User: The target is a transposase IS200-like domain-containing protein: MSRNFHQLHLHLVFVTKHRDHLINDQLEKSLYQHLWVKAHELELFPIAINGTKDHLHLLIGIPSTLSVASIVKNLKGSSSRFANDFMGNQDLFQWSRGYEAFTVSKKDIPMIKSYIRNQNDHHKKGSVKSDLEF

The starting antibody Fv, numbered sequentially along each chain, is: VH: EVQLVQSGAEVKKPGSSVKVSCKASGGSLSVYTISWVRQAPGQGLEWMGGIFPGLDITNYAQKFQGRVTITADESTSTAYMELSSLRSEDTAVYYCAREILTKKKLDYSWGQGTLVTVSS VL: NFMLTQPHSVSESPGKTVTISCTRSSGSIRSDYVYWYQQRPGSAPTTVIYRNDKRPSGVPDRFSGSIDSSSNSASLTISGLKTEDEADYYCQSGDRRLSIWVFGGGTKLTVL

Structure prediction before any mutation:
């Protein structure tokens, strides 16, 4: 048992500007890898990431010392710059303003993780869970 | 310092498969890329493929697509490379190499190599 | 998609400076990081330069890396040559779009 104990988890959703299909097949894996590594650099604990061409889901453990706003600002800012550098044009990739952030209990982590991993199947089959998305 | 320790040398017959392991001491594979590189006798280095275990993202060189499978087990900090349908020209030393992807830790290490000999 | 071309061999006397070139055939040399590996006979490669110009812990500062966008090339420079620097040297770069690595053909450095 440490001096401070917490199990703080967030489910984040980022949506591309105008829901444009900016997360194409060439960018997708590199963008997810970038966000995963950036989360580790911010001392977060990434658990799952996946999405579609117009949005992504990120499940993370967070420290008690960082605000949700700061976490989201860093992840969105860093990933937007990365995506534009990847595409070779600074104006091509933008996130929508705002974000969704939901707390996740430890008991729900396996279910949320599975939902995120199967993102393309859920959207294609119409099995989207409204309490996990806008 | 992190070390990559590979499994021992193997002698294989043509048509068979080999699976080489690469165990990383001293930490999680979550932010590392593990690459597999081979070197035939008297030849240069040839990239076969790699894995980012944190997201289970794999990439293969076109030459090996369909014959190579790269996997990782984060619980044991071990990566694997399996090469199937072996031929005599697959005789080589097989290396794993690790690159940390964060700016915070700078670790660029190679395993000791695994000799795979394919002969009748 | 692209090749990295190195000279087949270079030689120089102890105490002198040698530069080994690594020229990219297509796309920009700056599109991904360049790495340099040293391989002594019978040994695994070791990294001497990472991310264009940085040295791992334990690599002497007489090893340096550079990028020249105008010639679309990277260079490894070894000053104050020592006999233990005699080895094969490989450059390596990647393609972030294709998530691949490409090695140069290698350069045999002889220290006379």
């Amino acid at each position: 048992m440490s001096r401070n104990f917490h199990q703080l988890h967030l489910h984040l959703v980022f949506v591309t500007k105008h829901r444009d299909h900016l997360i194409n097949d060439q960018l997708e894996k590199s963008l997810y890898q970038h966000l995963w590594v950036k989360a580790h650099e911010l001392e977060l604990f990434p658990i799952a990431i996946n999405g579609t061409k117009d949005h992504l889901h990120l499940l993370i453990g967070i420290p008690s010392t960082l605000s949700v706003a700061s976490i989201v600002k860093n992840l969105k800012g860093s990933s937007s710059r990365f995506a534009n550098d990847f595409m070779g044009n600074q104006d091509l990739f933008q996130w929508s303003r705002g974000y969704e952030a939901f707390t996740v209990s430890k008991k729900d982590i396996p279910m949320i993780k599975s939902y995120i991993r199967n993102q393309n199947d859920h959207h294609k089959k119409g099995s989207v869970k409204s309490d996990l998305e806008f | 310092e992190v070390q990559l320790v590979q499994s021992g040398a193997e002698v294989k017959k043509p048509g068979s498969s080999v699976k080489v392991s690469c165990k990383a001491s001293g930490g999680s594979l979550s932010v590392y890329t593990i690459s597999w590189v081979r070197q035939a006798p008297g030849q240069g280095l040839e990239w076969m493929g790699g894995i980012f275990p944190g997201l289970d993202i794999t990439n293969y060189a076109q030459k090996f697509q369909g014959r190579v499978t790269i996997t990782a087990d984060e619980s044991t900090s071990t990566a694997y490379m399996e090469l199937s349908s072996l031929r005599s020209e697959d005789t080589a030393v097989y290396y794993c190499a690790r690159e940390i992807l964060t700016k915070k830790k700078l670790d660029y290490s190679w395993g000791q190599g695994t000799l795979v000999t394919v002969s009748s | 998609n692209f090749m990295l071309t190195q000279p087949h061999s270079v030689s120089e006397s102890p105490g002198k400076t040698v530069t080994i070139s690594c020229t990219r055939s297509s796309g920009s040399i700056r599109s991904d990081y360049v790495y340099w590996y040293q391989q002594r006979p019978g040994s695994a490669p070791t990294t001497v330069i990472y991310r264009n110009d940085k040295r791992p812990s334990g690599v002497p500062d007489r090893f340096s890396g550079s990028i020249d966008s105008s010639s679309n090339s990277a260079s490894l420079t070894i000053s104050g040559l020592k006999t233990e620097d005699e080895a094969d040297y490989y450059c390596q770069s990647g393609d972030r779009r294709l998530s691949i690595w490409v090695f140069g053909g290698g350069t045999k450095l002889t220290v006379l």

Reply: All structures and binding outcomes here are computed predictions, not laboratory measurements.

User: The first trial makes light-chain S28→N and Y33→D, where neither residue has a steady target contact. What happens?

Reply: Affinity is expected to stay about the same, so the starting design remains the incumbent. Neither new side chain engages the target, which probably explains this, although heavy-chain S30 loses its backbone hydrogen bond to target W36.

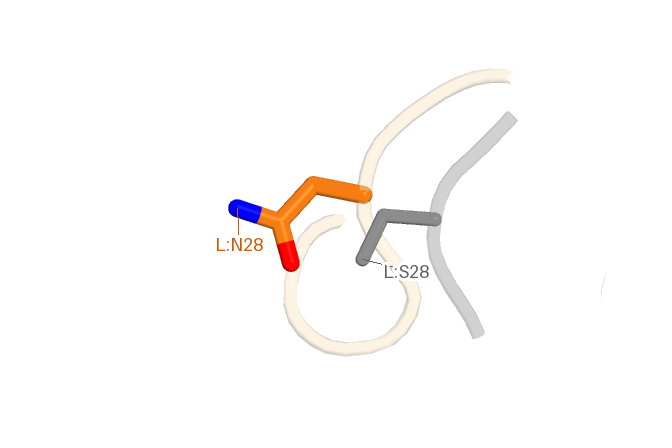
Light-chain S28→N, with the old side chain gray and the new orange; target residues, blue in other close-ups, are too distant to appear. Throughout, dashed lines are the polar contacts of just the one model drawn; the text counts only contacts that most of the models share.

User: What about heavy-chain V31→T, L55→V and T102→R? V31 touches target H40, L55 lies against target Y32, W36 and I49, and T102 meets target V37 and E41.

Reply: Together they are expected to reduce affinity. The pose shifts, and R102 gains hydrogen bonds and a salt bridge to target E43. T31 still touches target H40, but the shorter V55 loses target Y32, and heavy-chain S30 loses hydrogen bonds. The new polar contacts may not repay those losses.

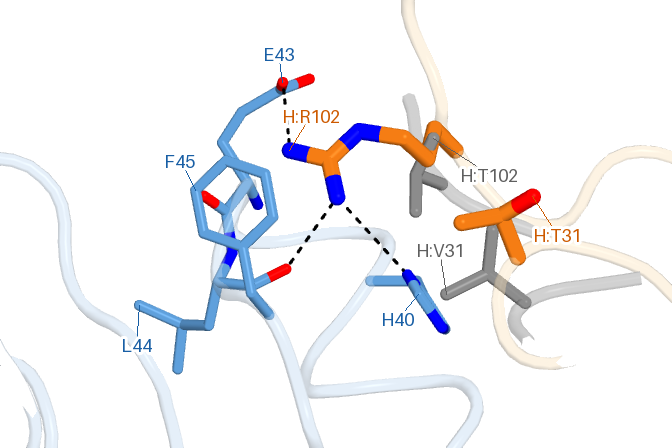
Heavy-chain T102→R and V31→T near target H40, E43, L44 and F45, with the old binder laid onto the new pose.

User: Next come heavy-chain T33→D and light-chain W101→E. The threonine grazes target Q33; the tryptophan has no lasting contact.

Reply: Predicted affinity is essentially unchanged. D33 still only grazes the target, and E101 stays clear. In a shifted pose, heavy-chain D56 forms a salt bridge with target R117 while heavy-chain K103 loses its hydrogen bond to target E41, so gains and losses may cancel.

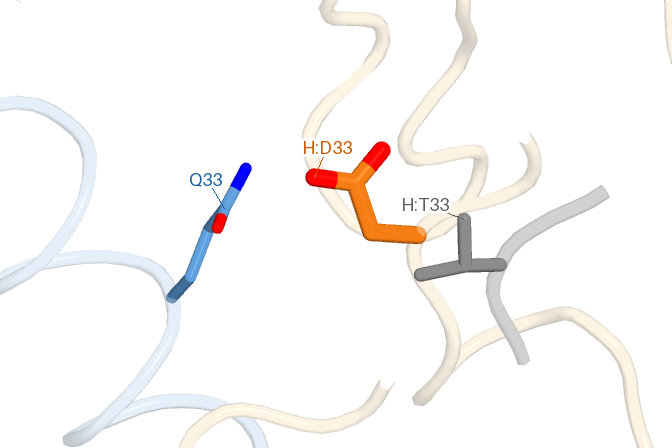
Heavy-chain T33→D beside target Q33.

User: And heavy-chain G54→L and L55→F with light-chain R97→Y? In CDR-H2, G54 skims target W36 beside L55's hydrophobic patch. R97 hydrogen-bonds to target Q26 and rests against target F86.

Reply: This is expected to reduce affinity sharply. No reliable binding pose emerges, so new contacts cannot be read. Two enlarged neighbors might crowd target W36, but losing the arginine could also matter.

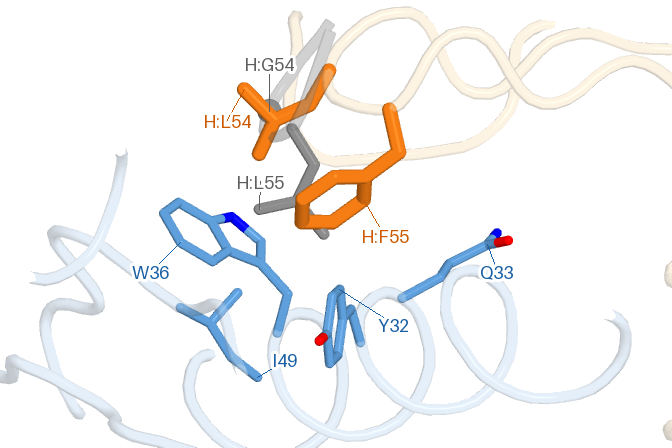
Heavy-chain L55→F and G54→L with target Y32, Q33, W36 and I49.

User: How do heavy-chain T33→P, G54→Y and L101→I fare? The first two positions brush target Q33 and W36 respectively, while L101 contacts target Q33 and V37.

Reply: A large drop in affinity is expected, with the antibody's placement uncertain. Proline could distort CDR-H1, or tyrosine could be too bulky; the trial cannot separate the changes.

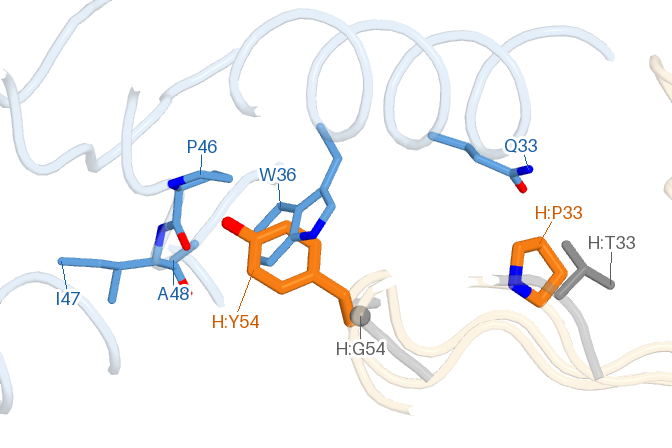
Heavy-chain G54→Y and T33→P laid onto the earlier pose, near target Q33, W36, P46, I47 and A48.

User: Consider heavy-chain K103→P and light-chain S99→E. K103 makes a backbone hydrogen bond to target E41, and S99 just reaches target S30.

Reply: The pair is expected to reduce affinity, despite a salt bridge from E99 to target K29. P103 touches target E41 but has no backbone NH to donate. Losing that bond, along with hydrogen bonds from heavy-chain S30, may outweigh the gain.

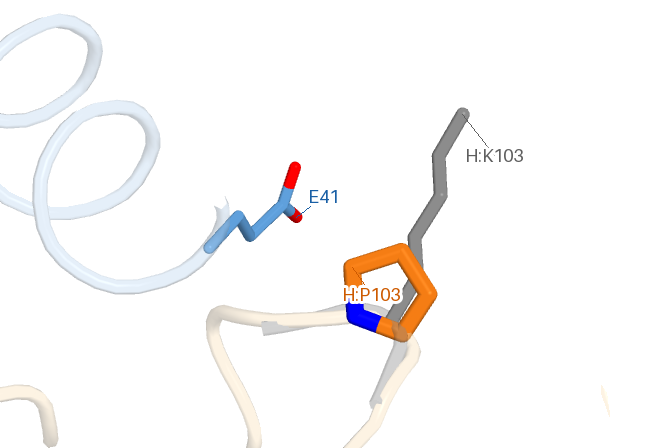
Heavy-chain K103→P beside target E41.

User: What of heavy-chain L55→W with light-chain R97→S? The leucine nestles against target Y32, W36 and I49, and the arginine meets target Q26 and F86.

Reply: Expected affinity falls steeply, and no dependable pose is found. Tryptophan may overfill the leucine's site, while serine may be too short to replace the arginine.

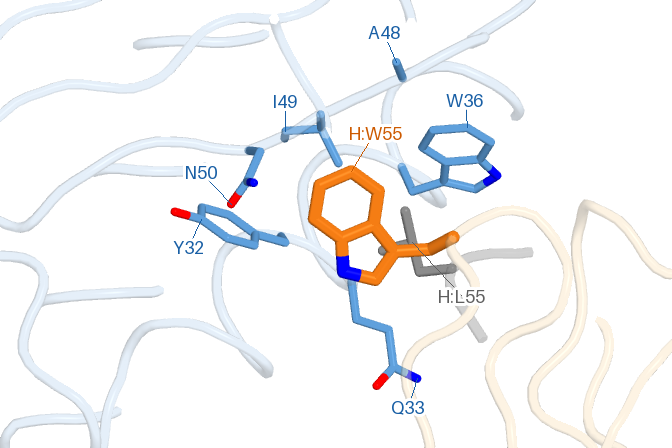
Heavy-chain L55→W among target residues including Y32, W36 and I49.

User: Then heavy-chain G54→V, L101→W and T102→R? G54 skims target W36, while L101 and T102 together cover target Q33, V37 and E41.

Reply: These are expected to leave affinity about level. V54 settles against target W36, W101 meets target E41, and light-chain R51 forms a salt bridge with that glutamate. R102 has no steady contact and heavy-chain S30 loses its hydrogen bonds, plausibly offsetting the gains.

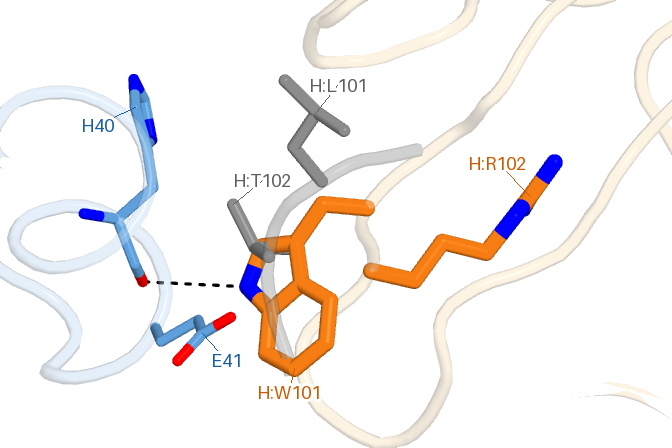
Heavy-chain L101→W and T102→R near target H40 and E41, with the old binder laid onto the new pose.

User: What follows from heavy-chain S30→N, L55→Y and T102→S? S30 hydrogen-bonds to target W36 and H40, L55 occupies its hydrophobic patch, and T102 touches target V37 and E41.

Reply: The combination is expected to reduce affinity greatly. The pose is too uncertain to interpret, though an aromatic residue at heavy-chain 55 is again a suspect.

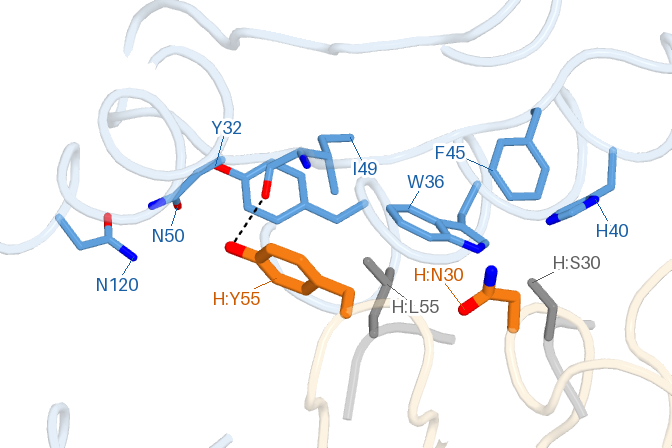
Heavy-chain L55→Y and S30→N with target residues including Y32, W36, H40 and I49.

User: How about heavy-chain G54→Y, at the edge of target W36, with T102→I, where threonine meets target V37 and E41?

Reply: Much lower affinity is expected. Y54 contacts target W36, A48 and R117 and hydrogen-bonds to the backbone of target I49. However, the pose shifts, heavy-chain L55 loses target W36, and I102 holds no steady contact. The tyrosine seems to win its contacts by displacing more useful ones.

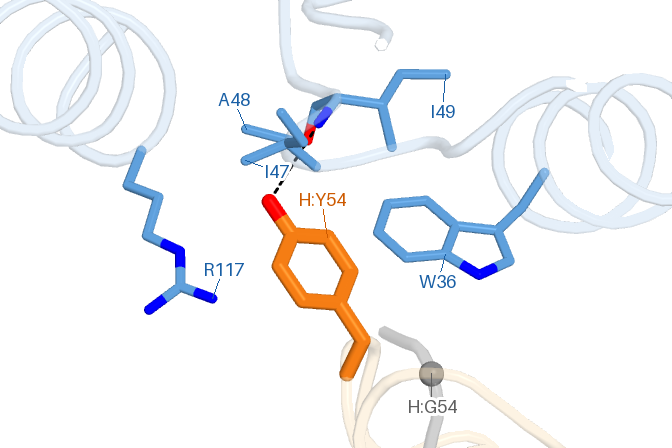
Heavy-chain G54→Y with target W36, I47, A48, I49 and R117.

User: Take heavy-chain L55→Y and I57→L with light-chain S99→T. L55 sits on the patch around target W36, I57 touches target K29, and S99 grazes target S30.

Reply: This trial is expected to reduce affinity severely and gives no trustworthy pose. Every aromatic tried at heavy-chain 55 shares that result, suggesting a size or shape limit, although none is tested alone.

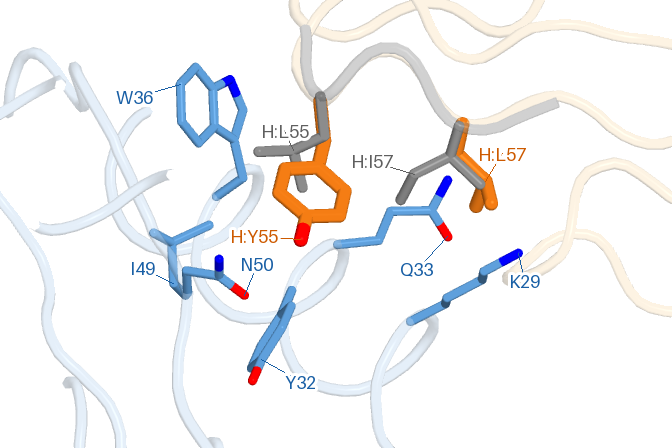
Heavy-chain L55→Y and I57→L with target residues including K29, Y32, W36 and I49.

User: And heavy-chain F52→D, T102→I and K103→P? F52 lies across target Q33, W36 and V37, while T102 and K103 both engage target E41.

Reply: Predicted affinity drops heavily, with no settled pose. Putting a charge against a largely hydrophobic helix face is probably costly, and the CDR-H3 changes may add to the damage.

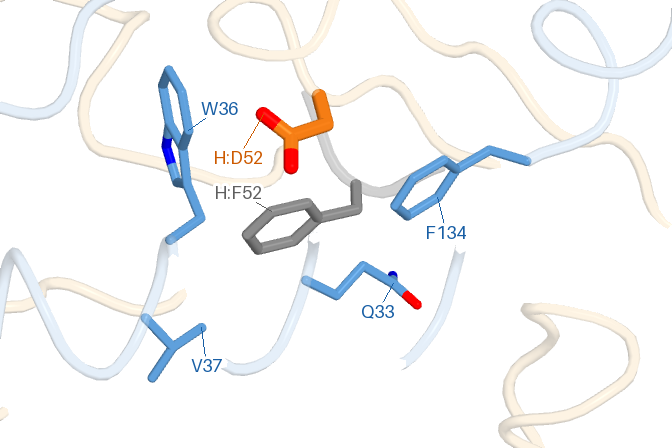
Heavy-chain F52→D with target Q33, W36, V37 and F134.

User: What about heavy-chain G54→P with light-chain Y33→D? The glycine skims target W36, and the tyrosine has no stable contact.

Reply: This pair is expected to enhance affinity greatly, and the design becomes the incumbent. P54 rests against target W36, while D33 stays off the target. Since Y33→D was part of the neutral first trial, proline is the likelier cause: its compact ring may suit the tryptophan's flat face while stiffening CDR-H2. Heavy-chain S30 loses its hydrogen bonds, so they appear dispensable here.

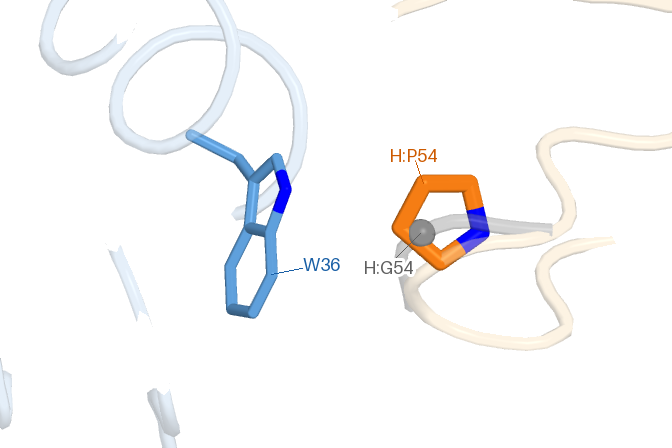
Heavy-chain G54→P beside target W36.

User: On that incumbent come heavy-chain F52→M and K103→E with light-chain R97→N. F52 covers target Q33, W36 and V37, K103 now only grazes target E41, and R97 leans on target F86.

Reply: They are expected to reduce affinity substantially. M52 loses target V37, E103 puts a negative charge near target E41, and N97 scarcely reaches target F86. Poorer packing and charge repulsion could both contribute.

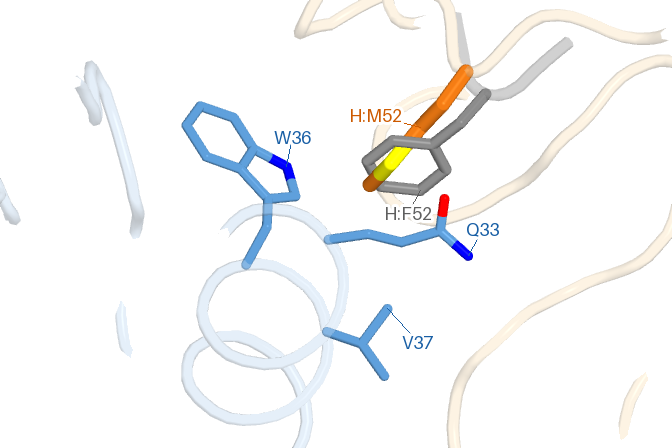
Heavy-chain F52→M with target Q33, W36 and V37.

User: What happens with heavy-chain L106→P and light-chain P56→Q and W101→Q? None of these residues consistently touches the target.

Reply: The set is expected to enhance affinity, so all three changes join the incumbent. The new residues also stay off the target, but heavy-chain K103 regains its backbone hydrogen bond to target E41. An indirect effect on CDR-H3's shape is possible, though the contacts do not reveal which change matters.

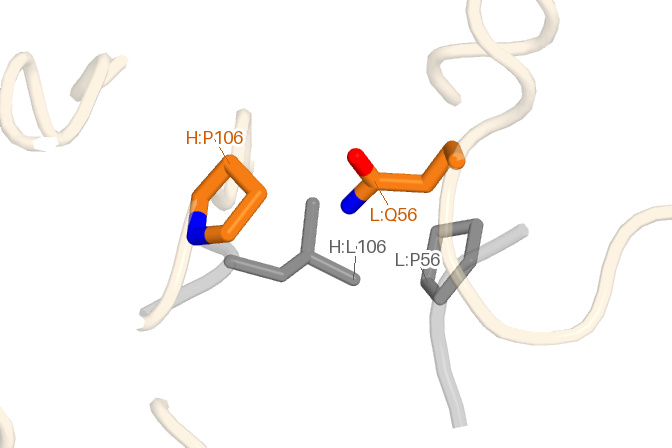
Heavy-chain L106→P and light-chain P56→Q, with no target residue near enough to draw.

User: Next are heavy-chain V31→I, F52→Y and L101→I. All three residues now touch target V37; V31 also meets target H40, and F52 meets target Q33 and W36.

Reply: Conservative as they look, these changes are expected to reduce affinity sharply. I101 keeps target V37, but I31 and Y52 both lose it. The fit around that valine may leave little room for extra bulk or a hydroxyl.

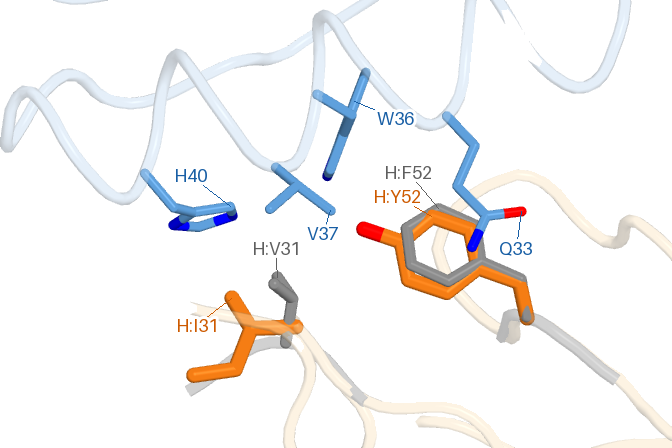
Heavy-chain F52→Y and V31→I with target Q33, W36, V37 and H40.

User: And heavy-chain V31→Y with T33→S? V31 contacts target V37 and H40, while T33 brushes target Q33.

Reply: Lower affinity is expected, so the incumbent stands. Y31 keeps target H40 but loses target V37, and S33 has no steady contact. Reduced coverage of the valine is again a plausible cause.

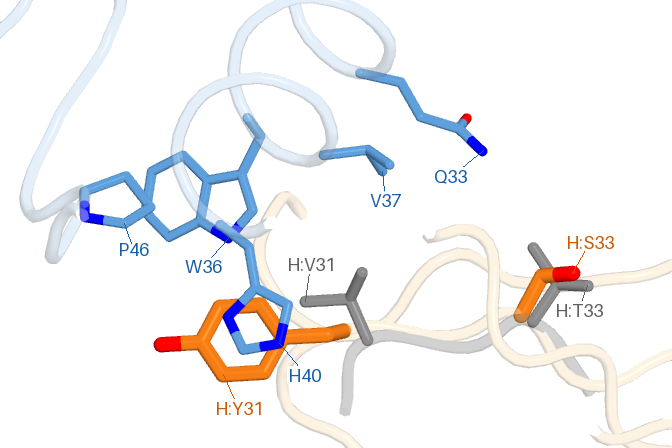
Heavy-chain V31→Y and T33→S with target Q33, W36, V37, H40 and P46.

User: Which design is best overall, and what does this target want from a binder?

Reply: The best carries heavy-chain G54→P and L106→P with light-chain Y33→D, P56→Q and W101→Q, together expected to enhance affinity greatly over the start. Its interface is confidently predicted, and its sequence is: VH: EVQLVQSGAEVKKPGSSVKVSCKASGGSLSVYTISWVRQAPGQGLEWMGGIFPPLDITNYAQKFQGRVTITADESTSTAYMELSSLRSEDTAVYYCAREILTKKKPDYSWGQGTLVTVSS VL: NFMLTQPHSVSESPGKTVTISCTRSSGSIRSDDVYWYQQRPGSAPTTVIYRNDKRQSGVPDRFSGSIDSSSNSASLTISGLKTEDEADYYCQSGDRRLSIQVFGGGTKLTVL

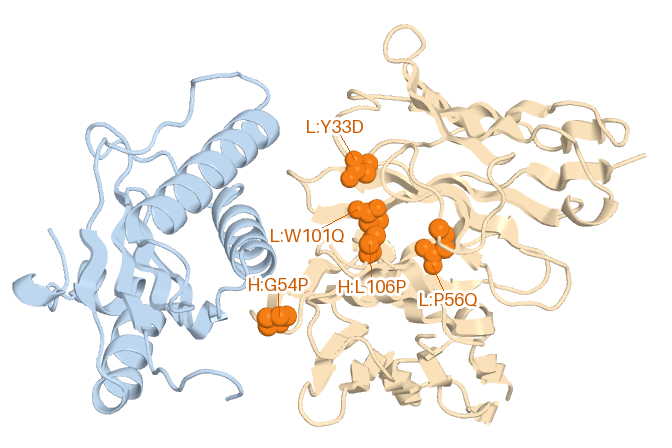
The final complex, with the target pale blue, the binder pale orange and side chains that differ from the start as orange spheres.

The predictions favor closely fitted hydrophobic side chains against the target helix bearing W36 and V37. Heavy-chain F52 spans both residues, compact P54 meets the tryptophan, and L55 joins it to target Y32 and I49. Heavy-chain V31 and L101 complete the cover over the valine.

Around that core, heavy-chain I57 touches target K29, and light-chain R96 and R97 lay long side chains against target F86. The target's acidic edge appears to suit heavy-chain T102 against E41, a backbone at heavy-chain 103 able to hydrogen-bond to that glutamate, and positive heavy-chain K104 paired with target E43.

Although the evidence comes from combined changes, the predictions argue against aromatics or a shorter side chain at heavy-chain 55, large residues at 54, extra bulk at 31, replacing F52, and proline or negative charge at 103. They favor preserving the hydrophobic fit over adding polar contacts at its expense.